Q: The target is a RelE/ParE family toxin from a type II toxin-antitoxin system of Alcaligenaceae: MLAVVWTDEALLDVQRLILFQLAHNGAEAVQDTAMGLFNFADGLPFNPRIWRQLKQFDGDVRRGLWSRYEIRYEIDDDTDELRVLRVFAQRENRST

The starting design is an 87-residue minibinder: MKKKAIKALAILLSIAFDIMRNPNKPGSPSFDEMVEELVDESGISREKASEYVSEFIEATAGAKGKKFLKKAIEFVVKELKKEEEEQ

This is the structural model for those sequences.
């Protein structure tokens, strides 16, 4: 069973996204977005390879979709981790 | 008033993420440091800031990592909903 680990970059992404929700959609949207993202990621270890691999990256990096969000994560069987690398809103400009 | 309270709660949310990202950082923000940041950045009264920080600490007491962050978000959302409903 892979342990879900959030990188610093992924946490900054979540912070940015929920502050956007606060500014535009209010408190309920903040809760729905944050808890939805956490719950989606927590579910990934049950079938970690269900989402398509992103072959432009080294390692087993995949892109999961939940609601309007893309979750980029890496599977590391050596450390027994599923690392959440980035979170984007769909149609958001991405650094990678 | 209402805008200051919403800003203060957004600052608390940001502090929670900072704590989550830096769990080994020497000196987690003290009660007084959090109160001063809320007052300085949002302009709410020191009494209201102290109330928010005290309740935030109580709501997140004993939790670590993701559980801490979830509890922090839940607290902030609860207080934001109160501000939204006082129309």
């Amino acid at each position: 069973m892979l342990a879900v680990v959030w990188t610093d970059e992924a946490l900054l992404d979540v912070q940015r996204l929920i502050l956007f929700q606060l500014a535009h959609n209010g408190a309920e949207a903040v809760q729905d977005t944050a808890m939805g993202l956490f719950n989606f990621a927590d579910g990934l270890p049950f079938n970690p390879r269900i989402w398509r691999q992103l072959k432009q990256f080294d390692g087993d990096v995949r892109r999961g979709l939940w609601s309007r969000y893309e979750i980029r994560y890496e599977i590391d069987d050596d450390t027994d981790e599923l690392r959440v690398l980035r979170v984007f809103a769909q149609r958001e400009n991405r650094s990678t | 008033m209402k805008k200051k309270a919403i800003k203060a709660l957004a600052i608390l949310l940001s502090i929670a993420f900072d704590i989550m990202r830096n769990p080994n950082k020497p000196g987690s923000p003290s009660f007084d440091e959090m109160v001063e940041e809320l007052v300085d950045e949002s302009g709410i009264s020191r009494e209201k800031a102290s109330e928010y920080v005290s309740e935030f600490i109580e709501a997140t007491a004993g939790a670590k990592g993701k559980k801490f962050l979830k509890k922090a978000i839940e607290f902030v959302v609860k207080e934001l909903k109160k501000e939204e409903e006082e129309q």

Where do they meet?

A: The binder's first and fourth helices lie against a largely helical site. From the first, Leu13, Phe17, Met20 and Arg21 cover the target's Leu11, Leu12, Val14 and Ile18, while Ser14 hydrogen-bonds to its Gln15. From the fourth, Leu69, Ile73, Val77 and Leu80 follow a mostly nonpolar strip between the target's Phe38 and Leu22, and Lys66 and Lys70 form salt bridges with its Asp42. Every structure and binding outcome here comes from computation rather than experiment.

Q: What happens in the first trial, L69V+L80Y?

A: It brings a large predicted loss. Binder Val69 still meets the target's Phe38, and Tyr80 adds target Gly26 to leucine's contacts with Leu22 and Ala27. However, binder Ile73 leaves Phe38, and hydrogen bonds to the target's Gln31 and Ala27 backbone disappear. The altered side-chain sizes may shift the fourth helix, though either change could be responsible.

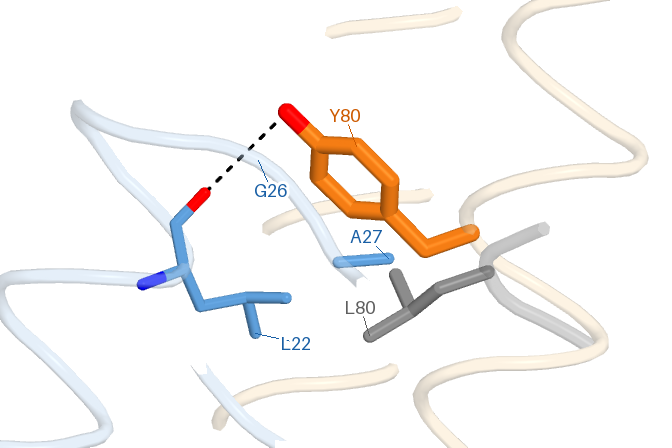
L80Y beside target Leu22, Gly26 and Ala27, with the old side chain gray, the new one orange and target residues blue. In every panel, a dashed line is a polar contact in that particular model; the discussion ignores those that don't recur across predictions.

Q: What about I44V+V77A?

A: Predicted affinity increases, so this replaces the starting design as the reference, the design later changes build on. Binder position 44 is in a loop with no lasting target contact. Ala77 only grazes the target's Ala27, Val30 and Gln31, where valine was packed, but binder Leu13 gains target Leu19 and Leu80 gains Gly26. A smaller residue may let its neighbors settle, although its effect is not isolated.

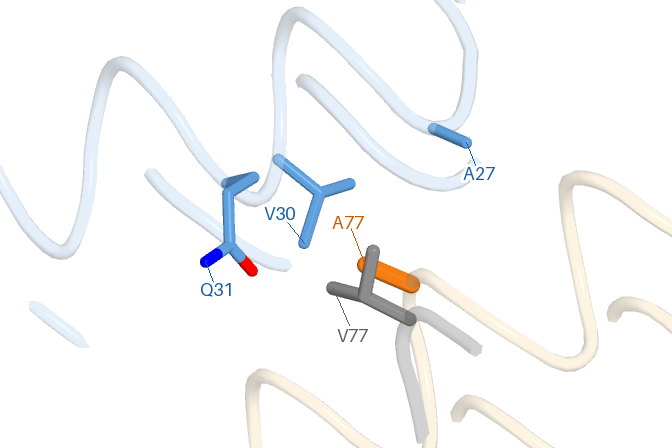
V77A beside target Ala27, Val30 and Gln31.

Q: How does E74Q+L80V compare?

A: The modelled interaction gets weaker, and neither change is kept. Binder Glu74 rests against target Met35, which Gln74 merely brushes. Val80 retains the target's Leu22 and Ala27 but loses Gly26, so thinner packing along the fourth helix is a plausible cause.

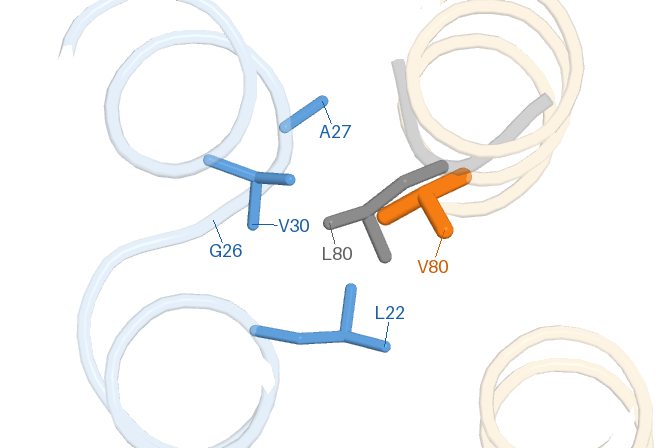
L80V with target Leu22, Gly26, Ala27 and Val30.

Q: And K66L+I73L?

A: By the model, it is far less likely to bind. Binder Leu66 trades the salt bridge to target Asp42 for contact with Phe38. Leu73 keeps target Ala34 and Phe38, but both it and binder Glu74 lose Met35. Leucine branches farther from the backbone than isoleucine, which may alter the fit, but the two changes cannot be separated here.

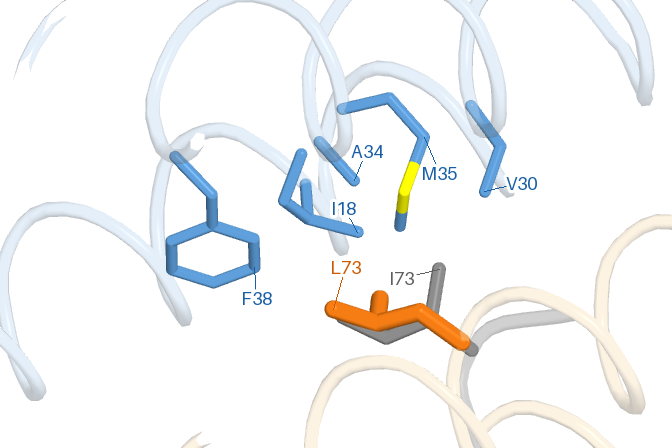
I73L among target Ile18, Val30, Ala34, Met35 and Phe38.

Q: What does I73L+L80I do?

A: Predicted affinity decreases sharply. In the reference, Ile73 meets the target's Ala34, Met35 and Phe38, and Leu80 meets its Leu22, Gly26 and Ala27. The variant cannot be placed reliably, so its contacts are unknown. Both changes preserve size and hydrophobicity, which suggests that shape matters.

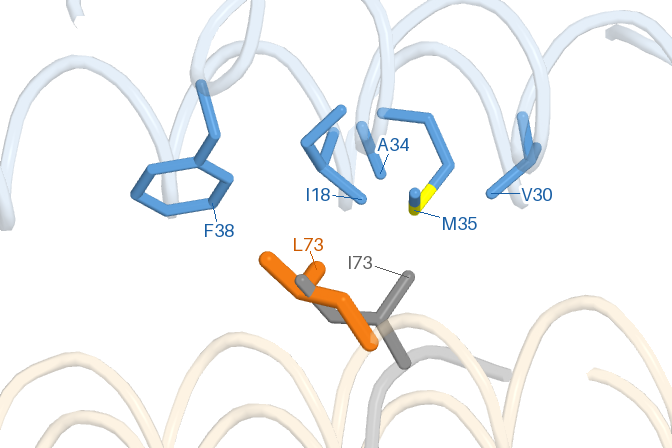
I73L near target Ile18, Val30, Ala34, Met35 and Phe38.

Q: How does L13Y+I73Y fare?

A: The result is a large predicted loss, with no dependable bound arrangement. The reference's Leu13 lies on target Ile18 and Leu19, and its Ile73 on the patch around target Ala34. These nonpolar surfaces may have trouble accommodating a bulky ring tipped with a hydroxyl.

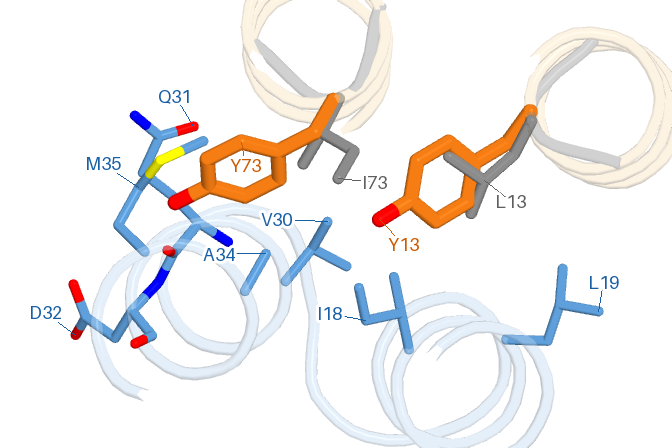
L13Y+I73Y laid onto the reference's pose, near target Ile18, Leu19, Ala34 and Met35.

Q: What comes of F17S+K70V?

A: The modelled interaction gets much weaker, and the binder's position is uncertain. Binder Phe17 spans the target's Leu11, Val14, Gln15 and Ile18, a surface that small, polar serine is unlikely to cover. Valine also cannot reproduce Lys70's salt bridge to target Asp42. Either could contribute.

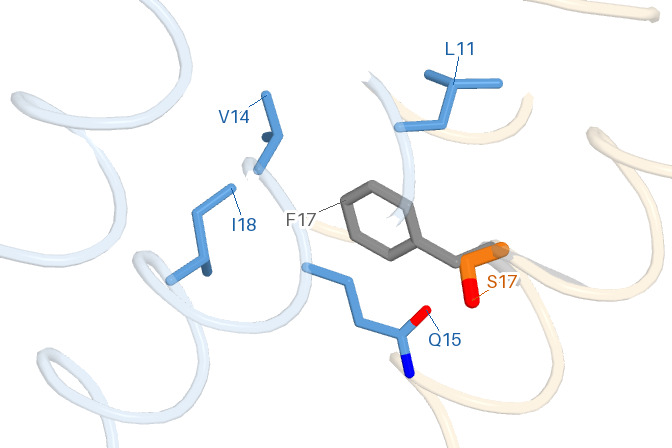
F17S laid onto the reference's pose, with target Leu11, Val14, Gln15 and Ile18.

Q: And K70Y+E74K?

A: That is a predicted loss. Binder Tyr70 keeps target Phe38 but offers Asp42 a hydrogen bond in place of a salt bridge, and Lys74 only skims target Gln31. Both positions lose target Met35, whose flexible, nonpolar chain suits packing against the carbon stems of long residues. That may explain part of the result, though binder Ser14, Phe17 and Ile73 also lose contacts.

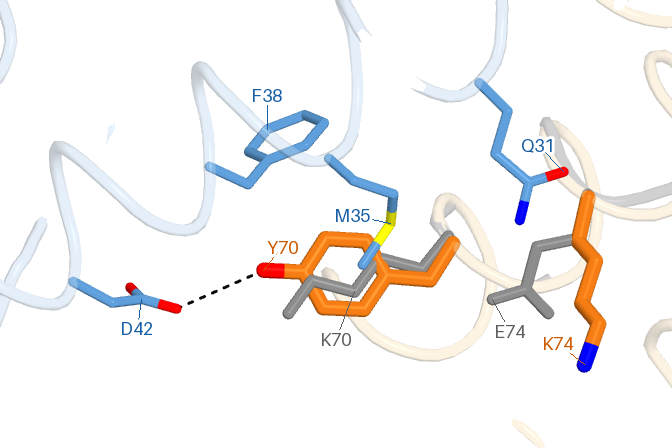
K70Y+E74K with target Gln31, Met35, Phe38 and Asp42.

Q: What is the outcome of S14D+K66L?

A: Predicted affinity is about the same, so the reference stands. Binder Asp14 hydrogen-bonds to target Gln15 as serine does, while Leu66 again exchanges target Asp42 for Phe38. The salt bridge from position 66 therefore seems dispensable, at least in this pairing.

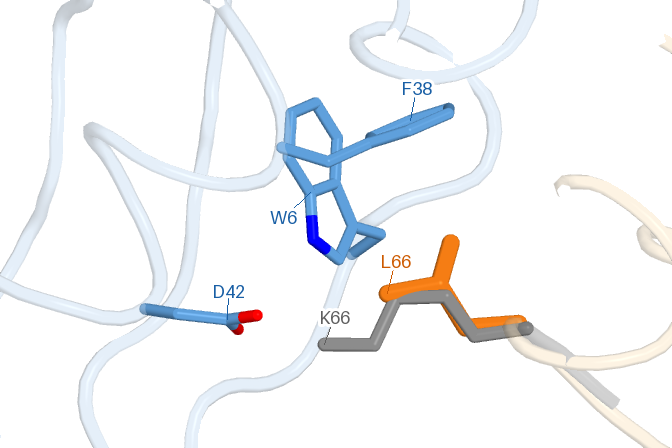
K66L beside target Trp6, Phe38 and Asp42.

Q: What about M1S+L13V?

A: This is a predicted gain, and it becomes the reference. Binder position 1 makes no stable contact either way. The shorter Val13 keeps target Leu19 and gives up Ile18, while binder Lys66 gains target Phe38. Less bulk on the first helix may improve the seating, but the contacts do not clearly explain the gain.

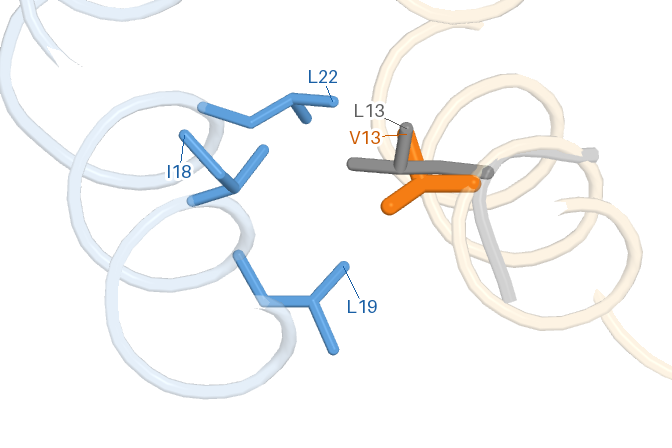
L13V beside target Ile18, Leu19 and Leu22.

Q: How does F17L+A77I do against that?

A: It is much less likely to bind, by the model, and no trustworthy placement emerges. Leucine lacks the flat ring that binder Phe17 now lays on target Leu11, Val14 and Gln15. Isoleucine adds bulk where Ala77 lightly meets target Ala27, Val30 and Gln31. Lost coverage, crowding or both could be at work.

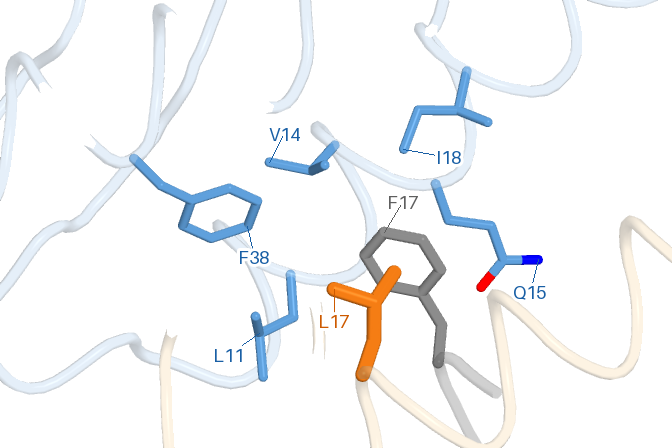
F17L with target Leu11, Val14, Gln15, Ile18 and Phe38.

Q: And E51S+K82E?

A: The modelled interaction is essentially unchanged, and the pair is not carried forward. Binder positions 51 and 82, on the third and fourth helices, have no persistent target contact before or after, which probably explains why their charges matter little.

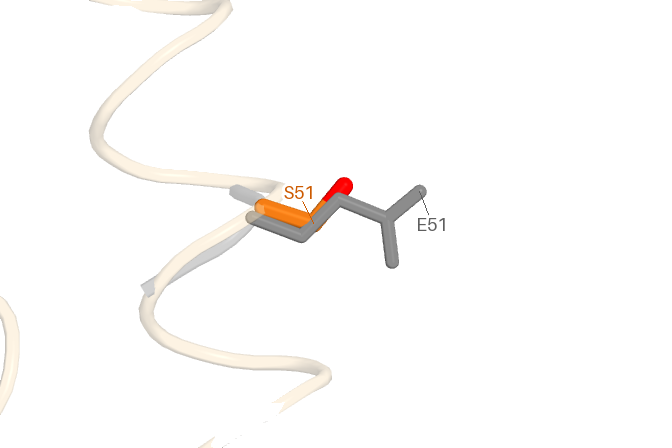
E51S, with no target residue close enough to draw.

Q: What follows from F17V+R21F?

A: Predicted affinity decreases greatly, and the new contacts cannot be assigned. Valine removes the ring at binder position 17. Phenylalanine replaces Arg21, whose long chain lies along target Leu11 and Leu12 and whose charge suits the nearby Asp8. A ring one helical turn away apparently does not make up for what is removed.

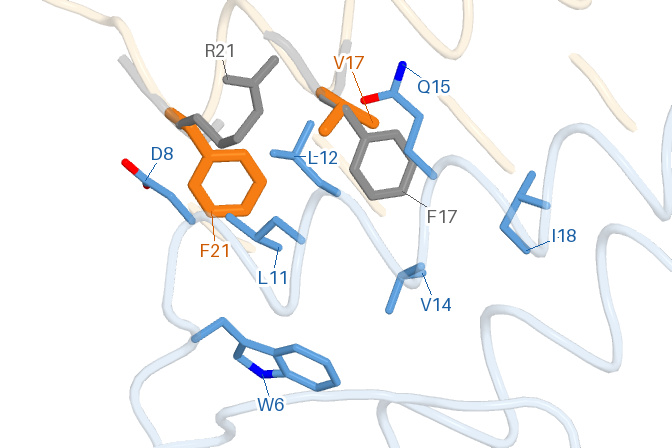
F17V+R21F laid onto the reference's pose, near target Asp8, Leu11, Leu12, Val14 and Gln15.

Q: How about K70M+A77V?

A: There is no clear predicted gain or loss, so the reference stays. Binder Met70 adds target Ala34 to lysine's contacts with Met35 and Phe38, and Val77 restores packing against target Ala27, Val30 and Gln31. Meanwhile binder Ile73 loses Met35 and Phe38, so the packing seems mainly to be redistributed.

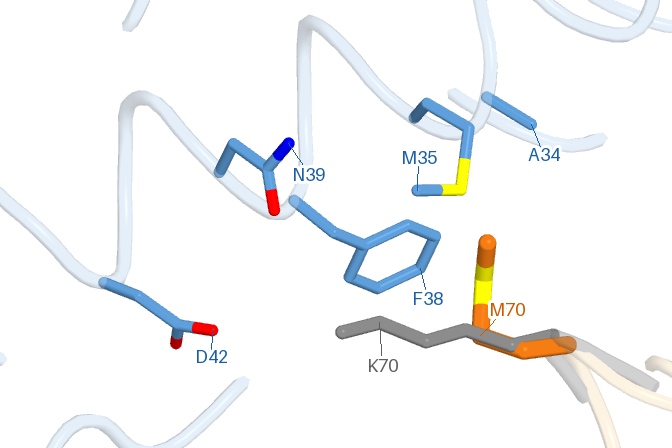
K70M with target Ala34, Met35, Phe38, Asn39 and Asp42.

Q: What does M20A+K66I give?

A: By the model it is about as likely to bind, and it is not kept. Binder Ala20 loses methionine's contact with target Leu11. Ile66 gives up the salt bridge to target Asp42 but lies against the aromatic Trp6 and Phe38. Binder Arg21 gains a salt bridge to target Asp8, and Lys70 a hydrogen bond to Asn39, possibly offsetting the losses.

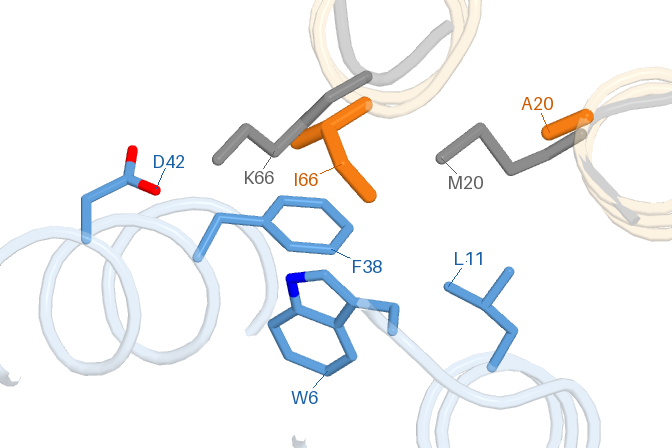
M20A+K66I with target Trp6, Leu11, Phe38 and Asp42.

Q: And I73L+E74L?

A: Predicted affinity holds about level, leaving the reference in place. Binder Leu73 keeps target Ala34 and Phe38 and swaps Met35 for Ile18, while Leu74 covers target Met35 and adds Gln31. Unlike K66L+I73L, this pair keeps position 74 on Met35, which may help it tolerate Leu73, though the reference also differs.

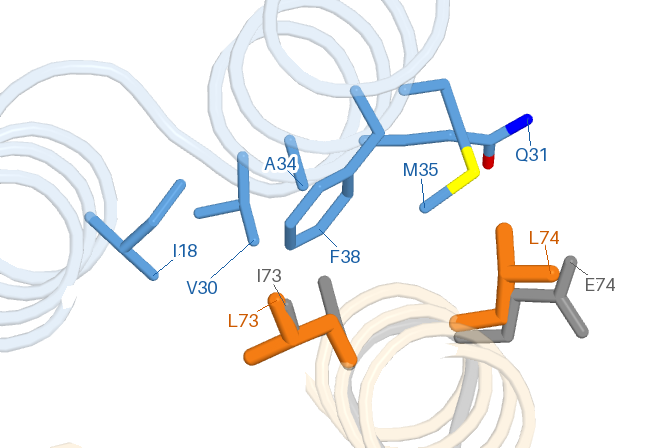
I73L+E74L among target Ile18, Gln31, Ala34, Met35 and Phe38.

Q: What happens with F17I+R21K?

A: The modelled interaction gets far weaker. Binder Ile17 retains only target Gln15, losing Leu11 and Val14, and Lys21 retains only target Asp8, losing Leu11 and Leu12. Binder Leu80 also leaves target Leu22. Preserving hydrophobicity and charge seems insufficient when the new side chains cover less of this nonpolar patch.

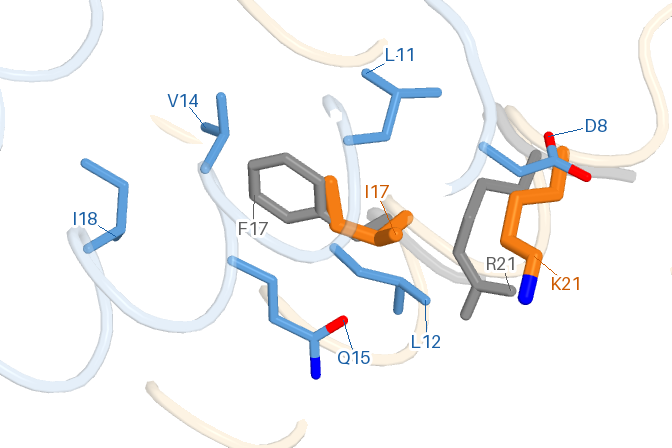
F17I+R21K with target Asp8, Leu11, Leu12, Val14, Gln15 and Ile18.

Q: Which design is best overall?

A: The one carrying M1S+L13V+I44V+V77A, a large predicted gain over the start with a confidently modelled interface: SKKKAIKALAILVSIAFDIMRNPNKPGSPSFDEMVEELVDESGVSREKASEYVSEFIEATAGAKGKKFLKKAIEFVAKELKKEEEEQ

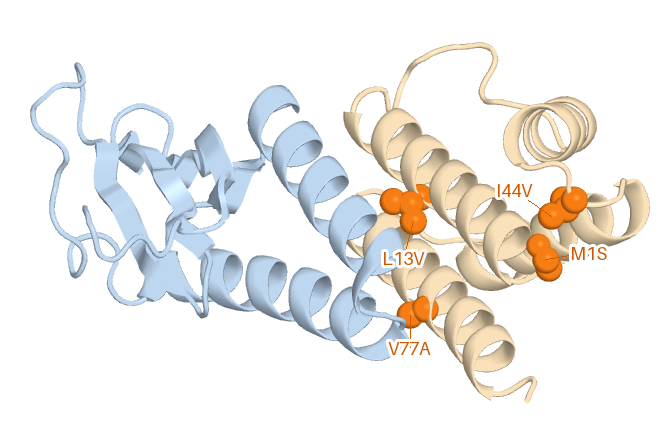
The final complex, with the target pale blue, the binder pale orange and side chains that differ from the start as orange spheres.

Q: What does this target want from a binder?

A: The predictions favor closely fitted nonpolar side chains on two helices, though all changes come in pairs, so individual roles are inferred. On the first helix, they favor aromatic Phe17 over the target's Leu11, Val14 and Gln15, with long Arg21 over its Asp8, Leu11 and Leu12. Compact Val13 suits target Leu19, and position 14 supplies a hydrogen bond to Gln15.

On the fourth helix, they favor Ile73 against the target's Ala34, Met35 and Phe38, and Leu80 against its Leu22, Gly26 and Ala27. Binder positions 70 and 74 do best with side chains that keep target Met35 covered. Position 77 accepts alanine or valine, and position 66 can take lysine or, in some pairings, an aliphatic residue.

The predictions argue against replacing the binder's Phe17 or Leu80, even with similar residues, since every trial that does so is a predicted loss. They also disfavor tyrosines at 13 and 73 together, and changes that pull binder position 74 off the target's Met35.